# Reshaping a nanobody against a bacterial ferredoxin

The target is ferredoxin from Novispirillum itersonii: MDREGLPPDGVRPFVFLEEALKPLGLCLRGGFTLTETDGLGEGSLLLVGSVGSALWSVAPQQFRAVDDPLDDWTRRVIDPLAARCGARVLYPFAGPPFYPFQHWLRRALGLHPSPTGLLMDPVYGLWHALRAALILPVPWSEPPPAAHPSPCETCEDKPCLSVCPVQAITPAGPQPHRCAAELTGLDRGRCVPQGCLARQACPVGRTDRYPTAQQAFHQRAFLRLIS

The starting binder is a nanobody, numbered sequentially along its chain: QVQLQESGGGLVQAGGSLRLSCAASGTILSFSTNGWYRQAPGKEREFVATIGTKGKTNYADSVKGRFTISRDNAKNTVYLQMNSLKPEDTAVYYCAVIEYLFADSPEYEFYWGQGTQVTVSS

Predicted structure:
Amino acid sequence: MDREGLPPDGVRPFVFLEEALKPLGLCLRGGFTLTETDGLGEGSLLLVGSVGSALWSVAPQQFRAVDDPLDDWTRRVIDPLAARCGARVLYPFAGPPFYPFQHWLRRALGLHPSPTGLLMDPVYGLWHALRAALILPVPWSEPPPAAHPSPCETCEDKPCLSVCPVQAITPAGPQPHRCAAELTGLDRGRCVPQGCLARQACPVGRTDRYPTAQQAFHQRAFLRLIS
Amino acid sequence: QVQLQESGGGLVQAGGSLRLSCAASGTILSFSTNGWYRQAPGKEREFVATIGTKGKTNYADSVKGRFTISRDNAKNTVYLQMNSLKPEDTAVYYCAVIEYLFADSPEYEFYWGQGTQVTVSS
Repeated sequence: MDREGLPPDGVRPFVFLEEALKPLGLCLRGGFTLTETDGLGEGSLLLVGSVGSALWSVAPQQFRAVDDPLDDWTRRVIDPLAARCGARVLYPFAGPPFYPFQHWLRRALGLHPSPTGLLMDPVYGLWHALRAALILPVPWSEPPPAAHPSPCETCEDKPCLSVCPVQAITPAGPQPHRCAAELTGLDRGRCVPQGCLARQACPVGRTDRYPTAQQAFHQRAFLRLIS
Repeated sequence: QVQLQESGGGLVQAGGSLRLSCAASGTILSFSTNGWYRQAPGKEREFVATIGTKGKTNYADSVKGRFTISRDNAKNTVYLQMNSLKPEDTAVYYCAVIEYLFADSPEYEFYWGQGTQVTVSS
């Protein structure tokens, strides 16, 4: 260990980051070596996120009374970690500029979109989210992910396509303006206090579904964003 | 289907002005972030300006003070007023709609227009 508790030169910072993120309910969600076409310089990009309810078991205890307490919390816990390992940090909620975080996750883990627009994880289903990206001056050393089919390819019922009361999830892709109109209108239904019915209807990763309180929190954040 | 149609591009002398328009269908612009991006030959597409759901605007440093983004909600149209144009502003300008569906999602769904050419001659 060097000054400030960072691993010495020659030890990959990924182990340090994995261990530091775990008590925060966060994890690494893969990475890749940056290329010239990324426009972000040299090195590697590591994705930081949460799977299932891990984030929610930790973060709400540390929220402050601000409009976007999860985003505030994320900065407070990630900025110091990034500084300790010499990483540049990008946040998906800090645009502009807006960065292609879902395209990065597809590149890092080989995931495919679901009809909801969210990336389908074969284990976690739709119950995962990215909170940051870290750019490190060292290359990514893992091989590219193996190709495999999406669980959606064998999902015959596709209940995500039928349960939305305003048909915001369609075979041609999500229609977010239909959801926004419903949530800002006179009849908001149950989606704000209970979460998105289409996301809940997915059969993959049901044991990792966000608790109702977390889903409601995200729906209130979405409503604030579109109001 | 979201469809974006840009107009208002053309050839203009340095120091001149242009106003770009982007009419949208298949979405409601006031529920999303709307933007303008540009791409010069041999360069990556770059951010120019955005206007958010509440009307907050953001600009690239290279255009601050010269360009103004605005939105007419009744016409479902976003505009880019470009003043004091320079030869380095020459590019294809793309209208963008950045839609949100899940607040915990790290990525926005981008929809792009076909682009309109802006050429600033010296």

The site includes a target loop rich in prolines and aromatics, from P92 to P100, and helical patches around P176 and from H218 to I226. The nanobody's CDR3 reaches across these and toward target L118, C196 and R199, while CDR1, CDR2 and the framework add further contacts.

All structures and binding changes here are computed, reflecting how a predictive model judges each interface, and none is measured. Each variant is built on the best design so far, the parent sequence, and compared with it.

## CDR3 and the proline-rich loop

The first change is P106->I, at a CDR3 proline that rests against target P92. This variant is a better predicted binder and becomes the parent sequence. Isoleucine keeps that contact and extends to target F93, although binder D104 loses its packing against target Y210. A branched hydrocarbon probably covers this nonpolar patch more fully, and removing proline may also let the backbone adjust.

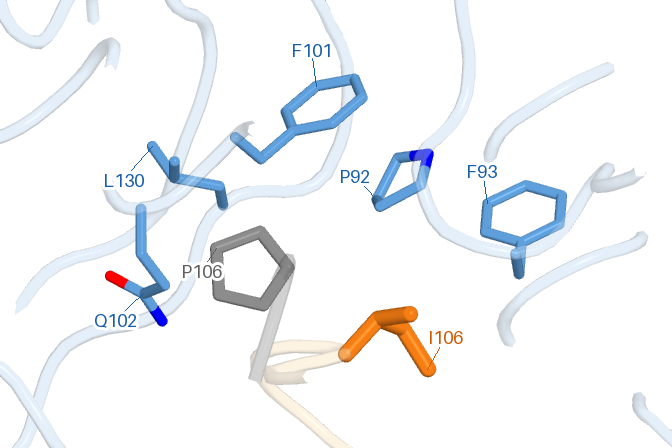
P106->I is shown with the old side chain in gray, the new one in orange, and target residues including P92 and F93 in blue. Here and below, any dashes link polar atoms that lie close in one sampled model; some don't hold up in repeat predictions, and the text doesn't count them.

Next come N58->E, F102->G and F110->L. In CDR2, N58 touches target P96, while in CDR3, F102 lies against target L118 and C196, and F110 against target F98. The combination is predicted to bind more tightly, and all three changes carry forward.

E58 stays on target P96, now joined by binder T50, while G102 and L110 only graze the ferredoxin. Lost aromatic contacts do not readily explain a gain. Glycine may help CDR3 settle differently, but no change can be credited individually.

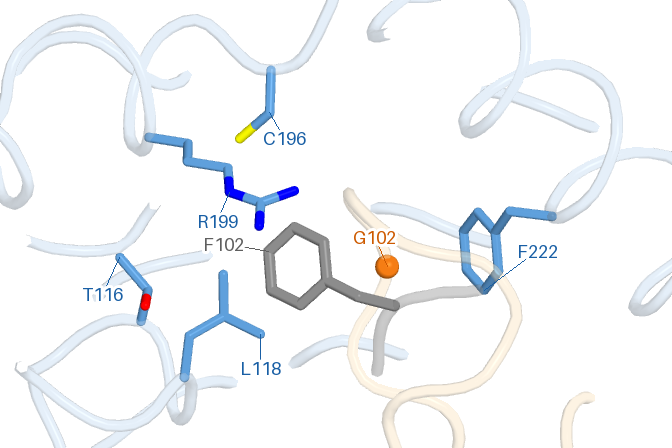
F102->G appears with target T116, L118, C196, R199 and F222.

## The middle of CDR3

A103->F enlarges an alanine that touches target C196 and makes a backbone hydrogen bond to target R199. Predicted binding is about the same, so the parent sequence stays. The ring lies among target T116, L118, C196 and R199, and the backbone bond switches to target Q219. Binder D104 also gains a hydrogen bond to target H218, and binder S105 meets target L225. The added contacts bring no clear advantage here.

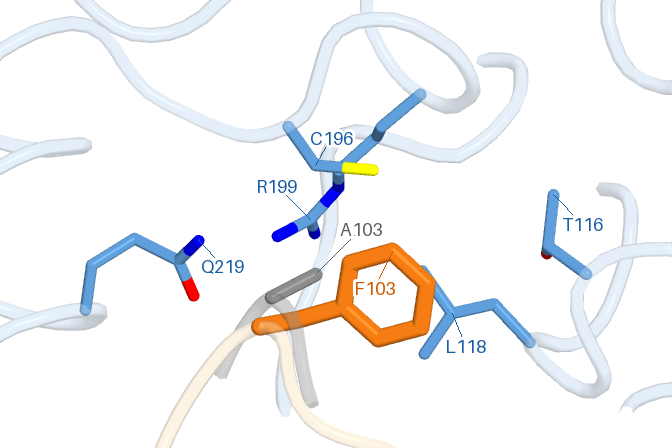
A103->F is drawn among target T116, L118, C196, R199 and Q219.

The next variant combines L101->W, D104->Y and E107->G. Binder L101 contacts target G117, D104 sits loosely near target R199 and H218, and E107 touches target L118. It is predicted to bind more weakly and is set aside.

The pose shifts, with W101 reaching target P174, P176 and F222, Y104 meeting target Q102 and G117, and G107 making no lasting contact. Hydrogen bonds from binder K54 and A103 disappear. Accommodating two bulky rings may pull the nanobody away from its earlier fit.

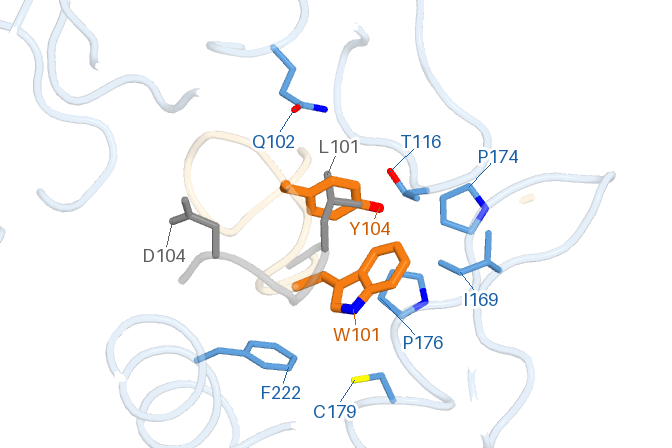
L101->W and D104->Y are shown with target residues including Q102, P174, P176 and F222.

## Along the target's helices

I28->G, K54->Q and Y100->F span all three CDRs. I28 touches target H177, K54 hydrogen bonds to the backbone of target R224, and Y100 leans on target F222 and L225. Together they are computed to be unfavorable and are not kept.

Q54 bonds to the backbones of target R224 and S227, but G28 hardly reaches target H177, and F100 keeps target L225 while losing F222. Thinner packing on the helices could outweigh the new hydrogen bond.

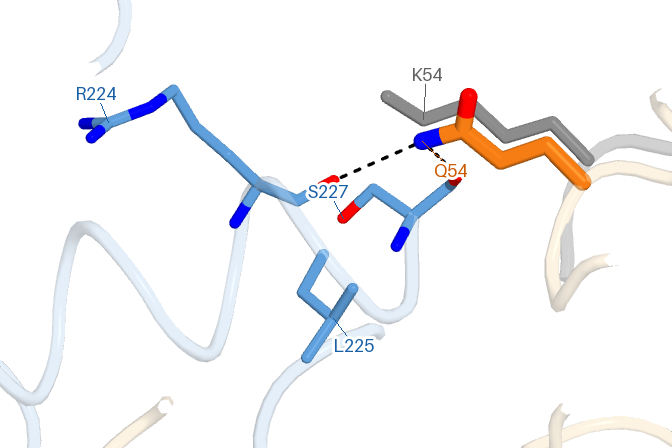
K54->Q sits beside target R224, L225 and S227.

Another variant makes E58->M, L101->E and A103->Y, whose original side chains touch target P96, G117 and C196, respectively. The result is a poorer predicted binder, leaving the parent sequence in place. M58 retains its contact, and Y103 occupies much the same patch as phenylalanine did, with a hydrogen bond to the backbone of target T116. E101 makes only glancing contacts. A carboxylate near nonpolar target L118 and F222 is a plausible cost, though it is not tested alone.

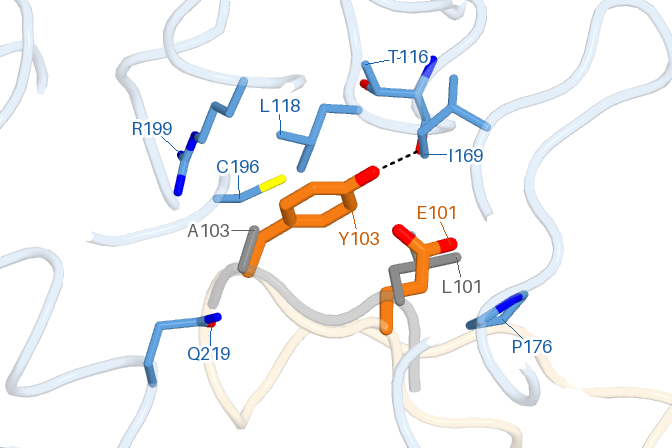
A103->Y and L101->E appear with target residues including T116, L118, P176 and C196.

Y100->I alone replaces the CDR3 tyrosine lying against target F222 and L225. It is predicted to diminish binding sharply and is dropped. Isoleucine still touches both residues, while binder T53 loses target I226 and binder D104 gains a salt bridge to target R199. These contacts do not explain so large a loss. Tyrosine's length, flat ring and hydroxyl may provide a fit that a short, branched side chain cannot.

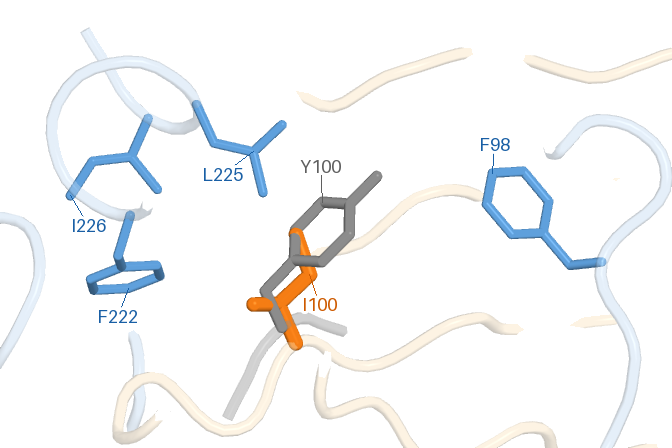
Y100->I is drawn with target F98, F222, L225 and I226.

## CDR1 and the flanks of CDR3

G26->H and F31->L in CDR1 come with Y108->I in CDR3. G26 skims target H177, and F31 covers target H177, A180 and A181. Y108 nestles against target P92, F98 and Y99, hydrogen bonding to the last one's backbone. This variant is a much poorer predicted binder and is discarded.

H26 has no stable partner, and L31 remains on the helical patch. I108 loses the hydrogen bond and most of tyrosine's contact with the loop, making it a reasonable suspect among the three.

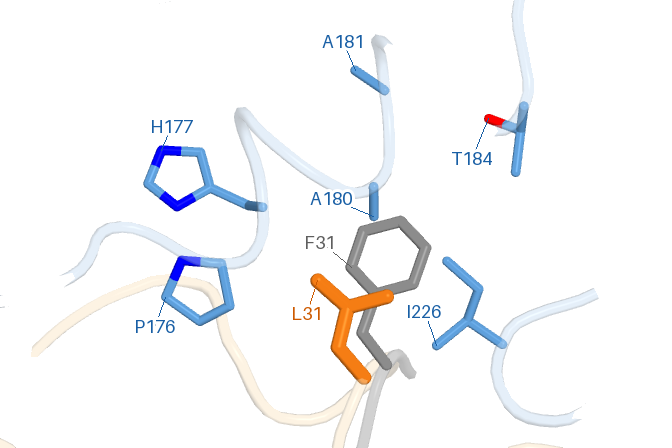
F31->L is shown near target P176, H177, A180 and A181.

G102->R, D104->L and L110->Y each replace a lightly engaged residue, near target F222, H218 and F98, respectively. The set is predicted to be strongly damaging, so the parent sequence holds. R102 now meets target L118, L104 target H218, and Y110 target F98. However, binder Y100 loses target F222, and binder A103 loses its backbone bond to target R199. Filling apparent gaps may disturb neighbors that were already well placed.

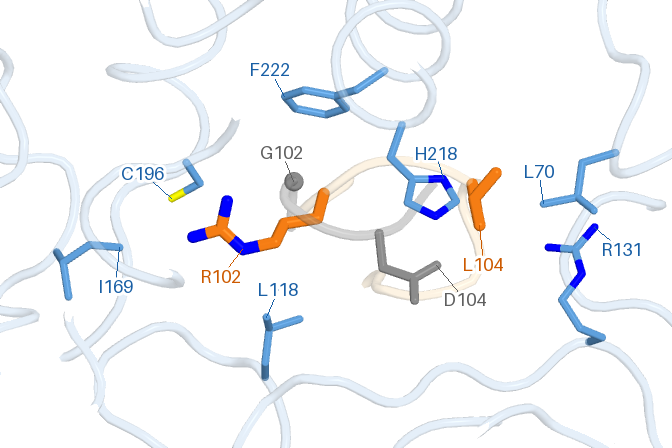
D104->L and G102->R appear with target L118, H218 and F222, with the old binder laid onto the new pose.

## CDR2 and CDR3 across the site

The next changes are G52->F, I98->V and A103->F. G52 in CDR2 has no consistent contact, I98 touches target F98, and A103 sits against target C196. This combination is predicted to boost binding and becomes the parent sequence.

F52 reaches target P96, V98 keeps target F98, and framework Y37 gains packing against target P97. F103 again settles among target T116, L118, C196 and R199. Since A103->F alone made little difference, the gain probably needs one or both of its companions. An aromatic ring against proline is a chemically attractive explanation, but F52 is not isolated.

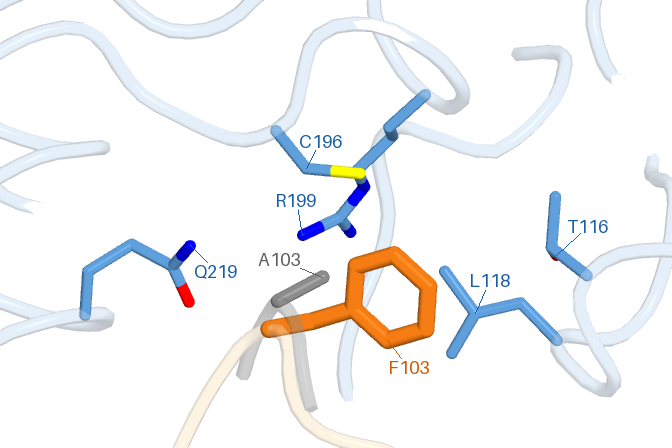
A103->F is pictured with target T116, L118, C196, R199 and Q219.

## The helical patches

I28->P, E99->V and S105->R alter contacts with the helices: I28 touches target H177, E99 target P176, and S105 target A221 and L225. The changes are predicted to be tolerated, with no clear gain, and are not adopted. P28 and R105 preserve the old contacts, and R105 adds a salt bridge to target D71, while V99 loosens its hold. The charge pair may be offset by lost packing or by the cost of shedding water.

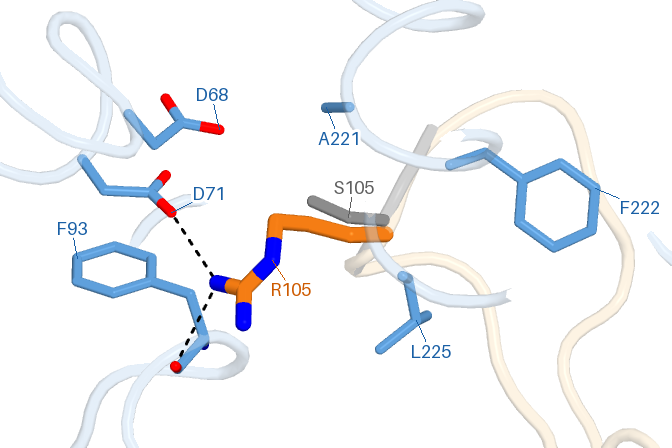
S105->R is shown with target residues including D71, A221 and L225.

F31->L now appears alone, replacing the ring over target H177, A180 and A181. Predicted binding is essentially unchanged, and the parent sequence keeps phenylalanine. Leucine still covers both target alanines, so a smaller hydrophobe seems sufficient. This adds to the suspicion that Y108->I drove the earlier loss, although the parent sequence differed then.

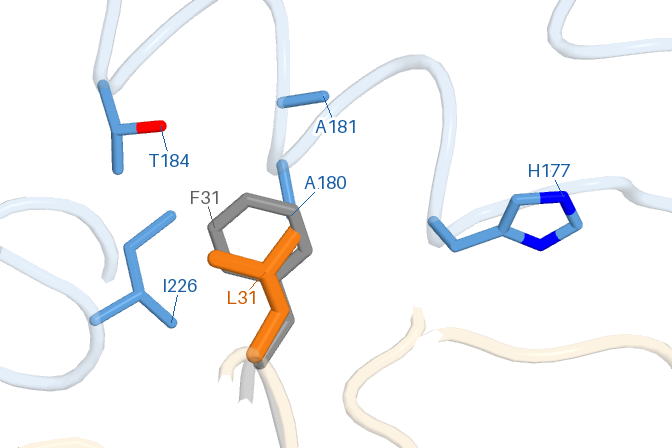
F31->L sits by target H177, A180, A181, T184 and I226.

## Between target C196 and H218

T27->N, F103->H and D104->W arrive together. T27 in CDR1 brushes target H177, F103 occupies the patch around target L118 and C196, and D104 hydrogen bonds to target H218. The variant is predicted to bind more weakly and is not retained.

N27 remains peripheral, H103 bonds to the backbone of target T116, and W104 moves to a patch including target L183, V192 and C196. Binder S105 loses target A221 and L225, suggesting that the bulky indole draws the loop away from that helix.

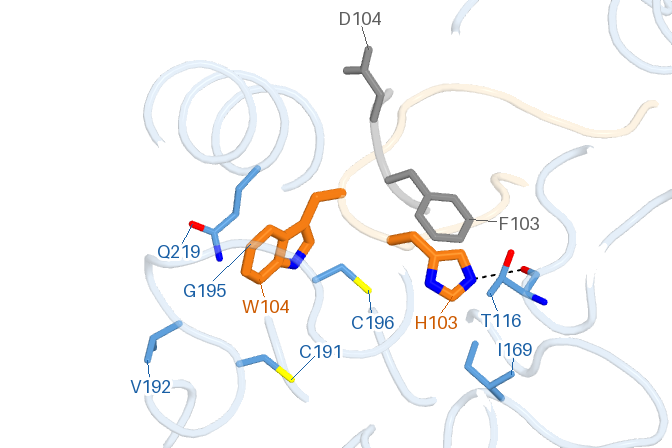
D104->W and F103->H are drawn with target T116, V192, C196 and Q219, with the old binder superimposed on the new pose.

A related variant carries T27->S, D104->L and S105->I. Beforehand, T27 lightly contacts target H177, D104 bonds to target H218, and S105 touches target A221 and L225. It is computed to be highly unfavorable, and the parent sequence stands.

S27 has no steady contact, L104 turns to target C196 and R199, and I105 moves to target H218. Binder E109 also loses its hydrogen bond to target Q102. Replacing two small polar residues with hydrocarbons may misalign this stretch of CDR3.

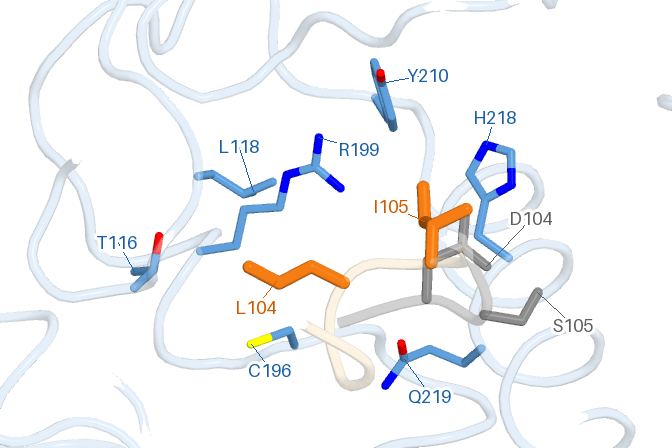
D104->L and S105->I appear with target C196, R199 and H218, with the old binder overlaid on the new pose.

## From target P96 to L225

F52->L, Y100->N and I106->E change three packing residues. F52 meets target P96, Y100 target F222 and L225, and I106 target P92, F93 and R131. The trio is predicted to diminish binding and is left behind. L52 loses steady contact and E106 keeps only target P92, while N100 still touches both of tyrosine's partners. Reduced nonpolar coverage is a likely cause, though the blame cannot be divided.

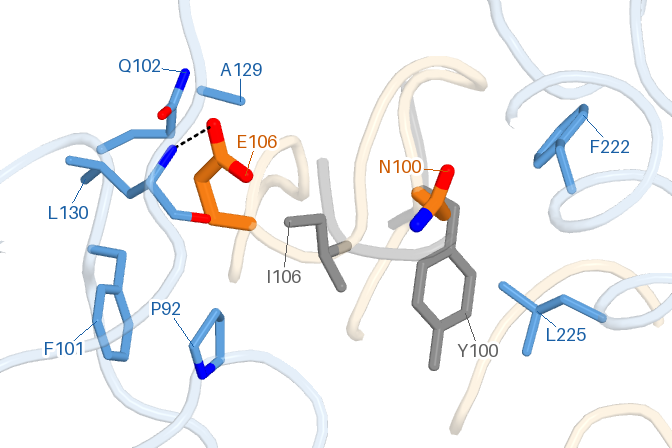
I106->E and Y100->N are shown with target residues including P92, F222 and L225.

T50->I, Y100->W and S105->L each add bulk. T50 in CDR2 touches target P96, Y100 target F222 and L225, and S105 target A221 and L225. This variant is predicted to bind far more weakly and is not carried forward.

I50 adds target F98, W100 trades target F222 for F98, and L105 picks up target F222. Binder F103 and D104 lose their hydrogen bonds to target Q219 and H218, with D104 pairing instead with target R199 and Y210. The larger side chains may force CDR3 into a less suitable arrangement.

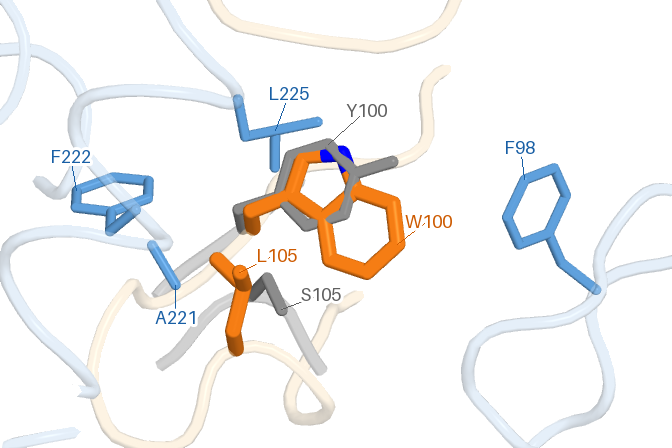
Y100->W and S105->L are drawn with target F98, A221, F222 and L225.

## What this ferredoxin wants from a binder

The best design carries G52->F, N58->E, I98->V, F102->G, A103->F, P106->I and F110->L. It is a far better predicted binder than the starting nanobody, and its interface is modelled with confidence.

Its sequence is: QVQLQESGGGLVQAGGSLRLSCAASGTILSFSTNGWYRQAPGKEREFVATIFTKGKTEYADSVKGRFTISRDNAKNTVYLQMNSLKPEDTAVYYCAVVEYLGFDSIEYELYWGQGTQVTVSS

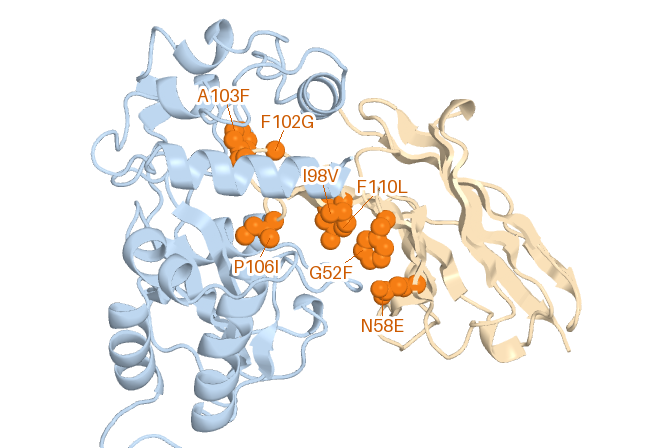
The final complex shows the target in pale blue and the binder in pale orange, with side chains that differ from the start as orange spheres.

The predictions favor nonpolar coverage of the target's proline-rich loop. Binder I106 against target P92 and F93 has the clearest support. Binder F52 on target P96, V98 on target F98, and Y108 with its hydrogen bond fit the same pattern, though their evidence comes from combined changes. Against target F222 and L225, the predictions favor tyrosine at binder position 100: isoleucine alone is very costly, and variants containing phenylalanine, asparagine or tryptophan all fall behind.

In the middle of CDR3, the favored arrangement has leucine at 101, glycine at 102, room for phenylalanine at 103, and aspartate at 104 near target H218 and R199. Every variant replacing L101 or D104 fares worse, always alongside other changes. Binder position 31 accepts leucine or phenylalanine, and position 105 accepts serine or arginine, whereas isoleucine and leucine there appear only in much poorer predicted binders.

The predictions argue against stripping the tyrosines from binder positions 100 and 108, or crowding positions 104 and 105 with hydrophobic bulk. New contacts seem to count for little when they displace the rest of CDR3.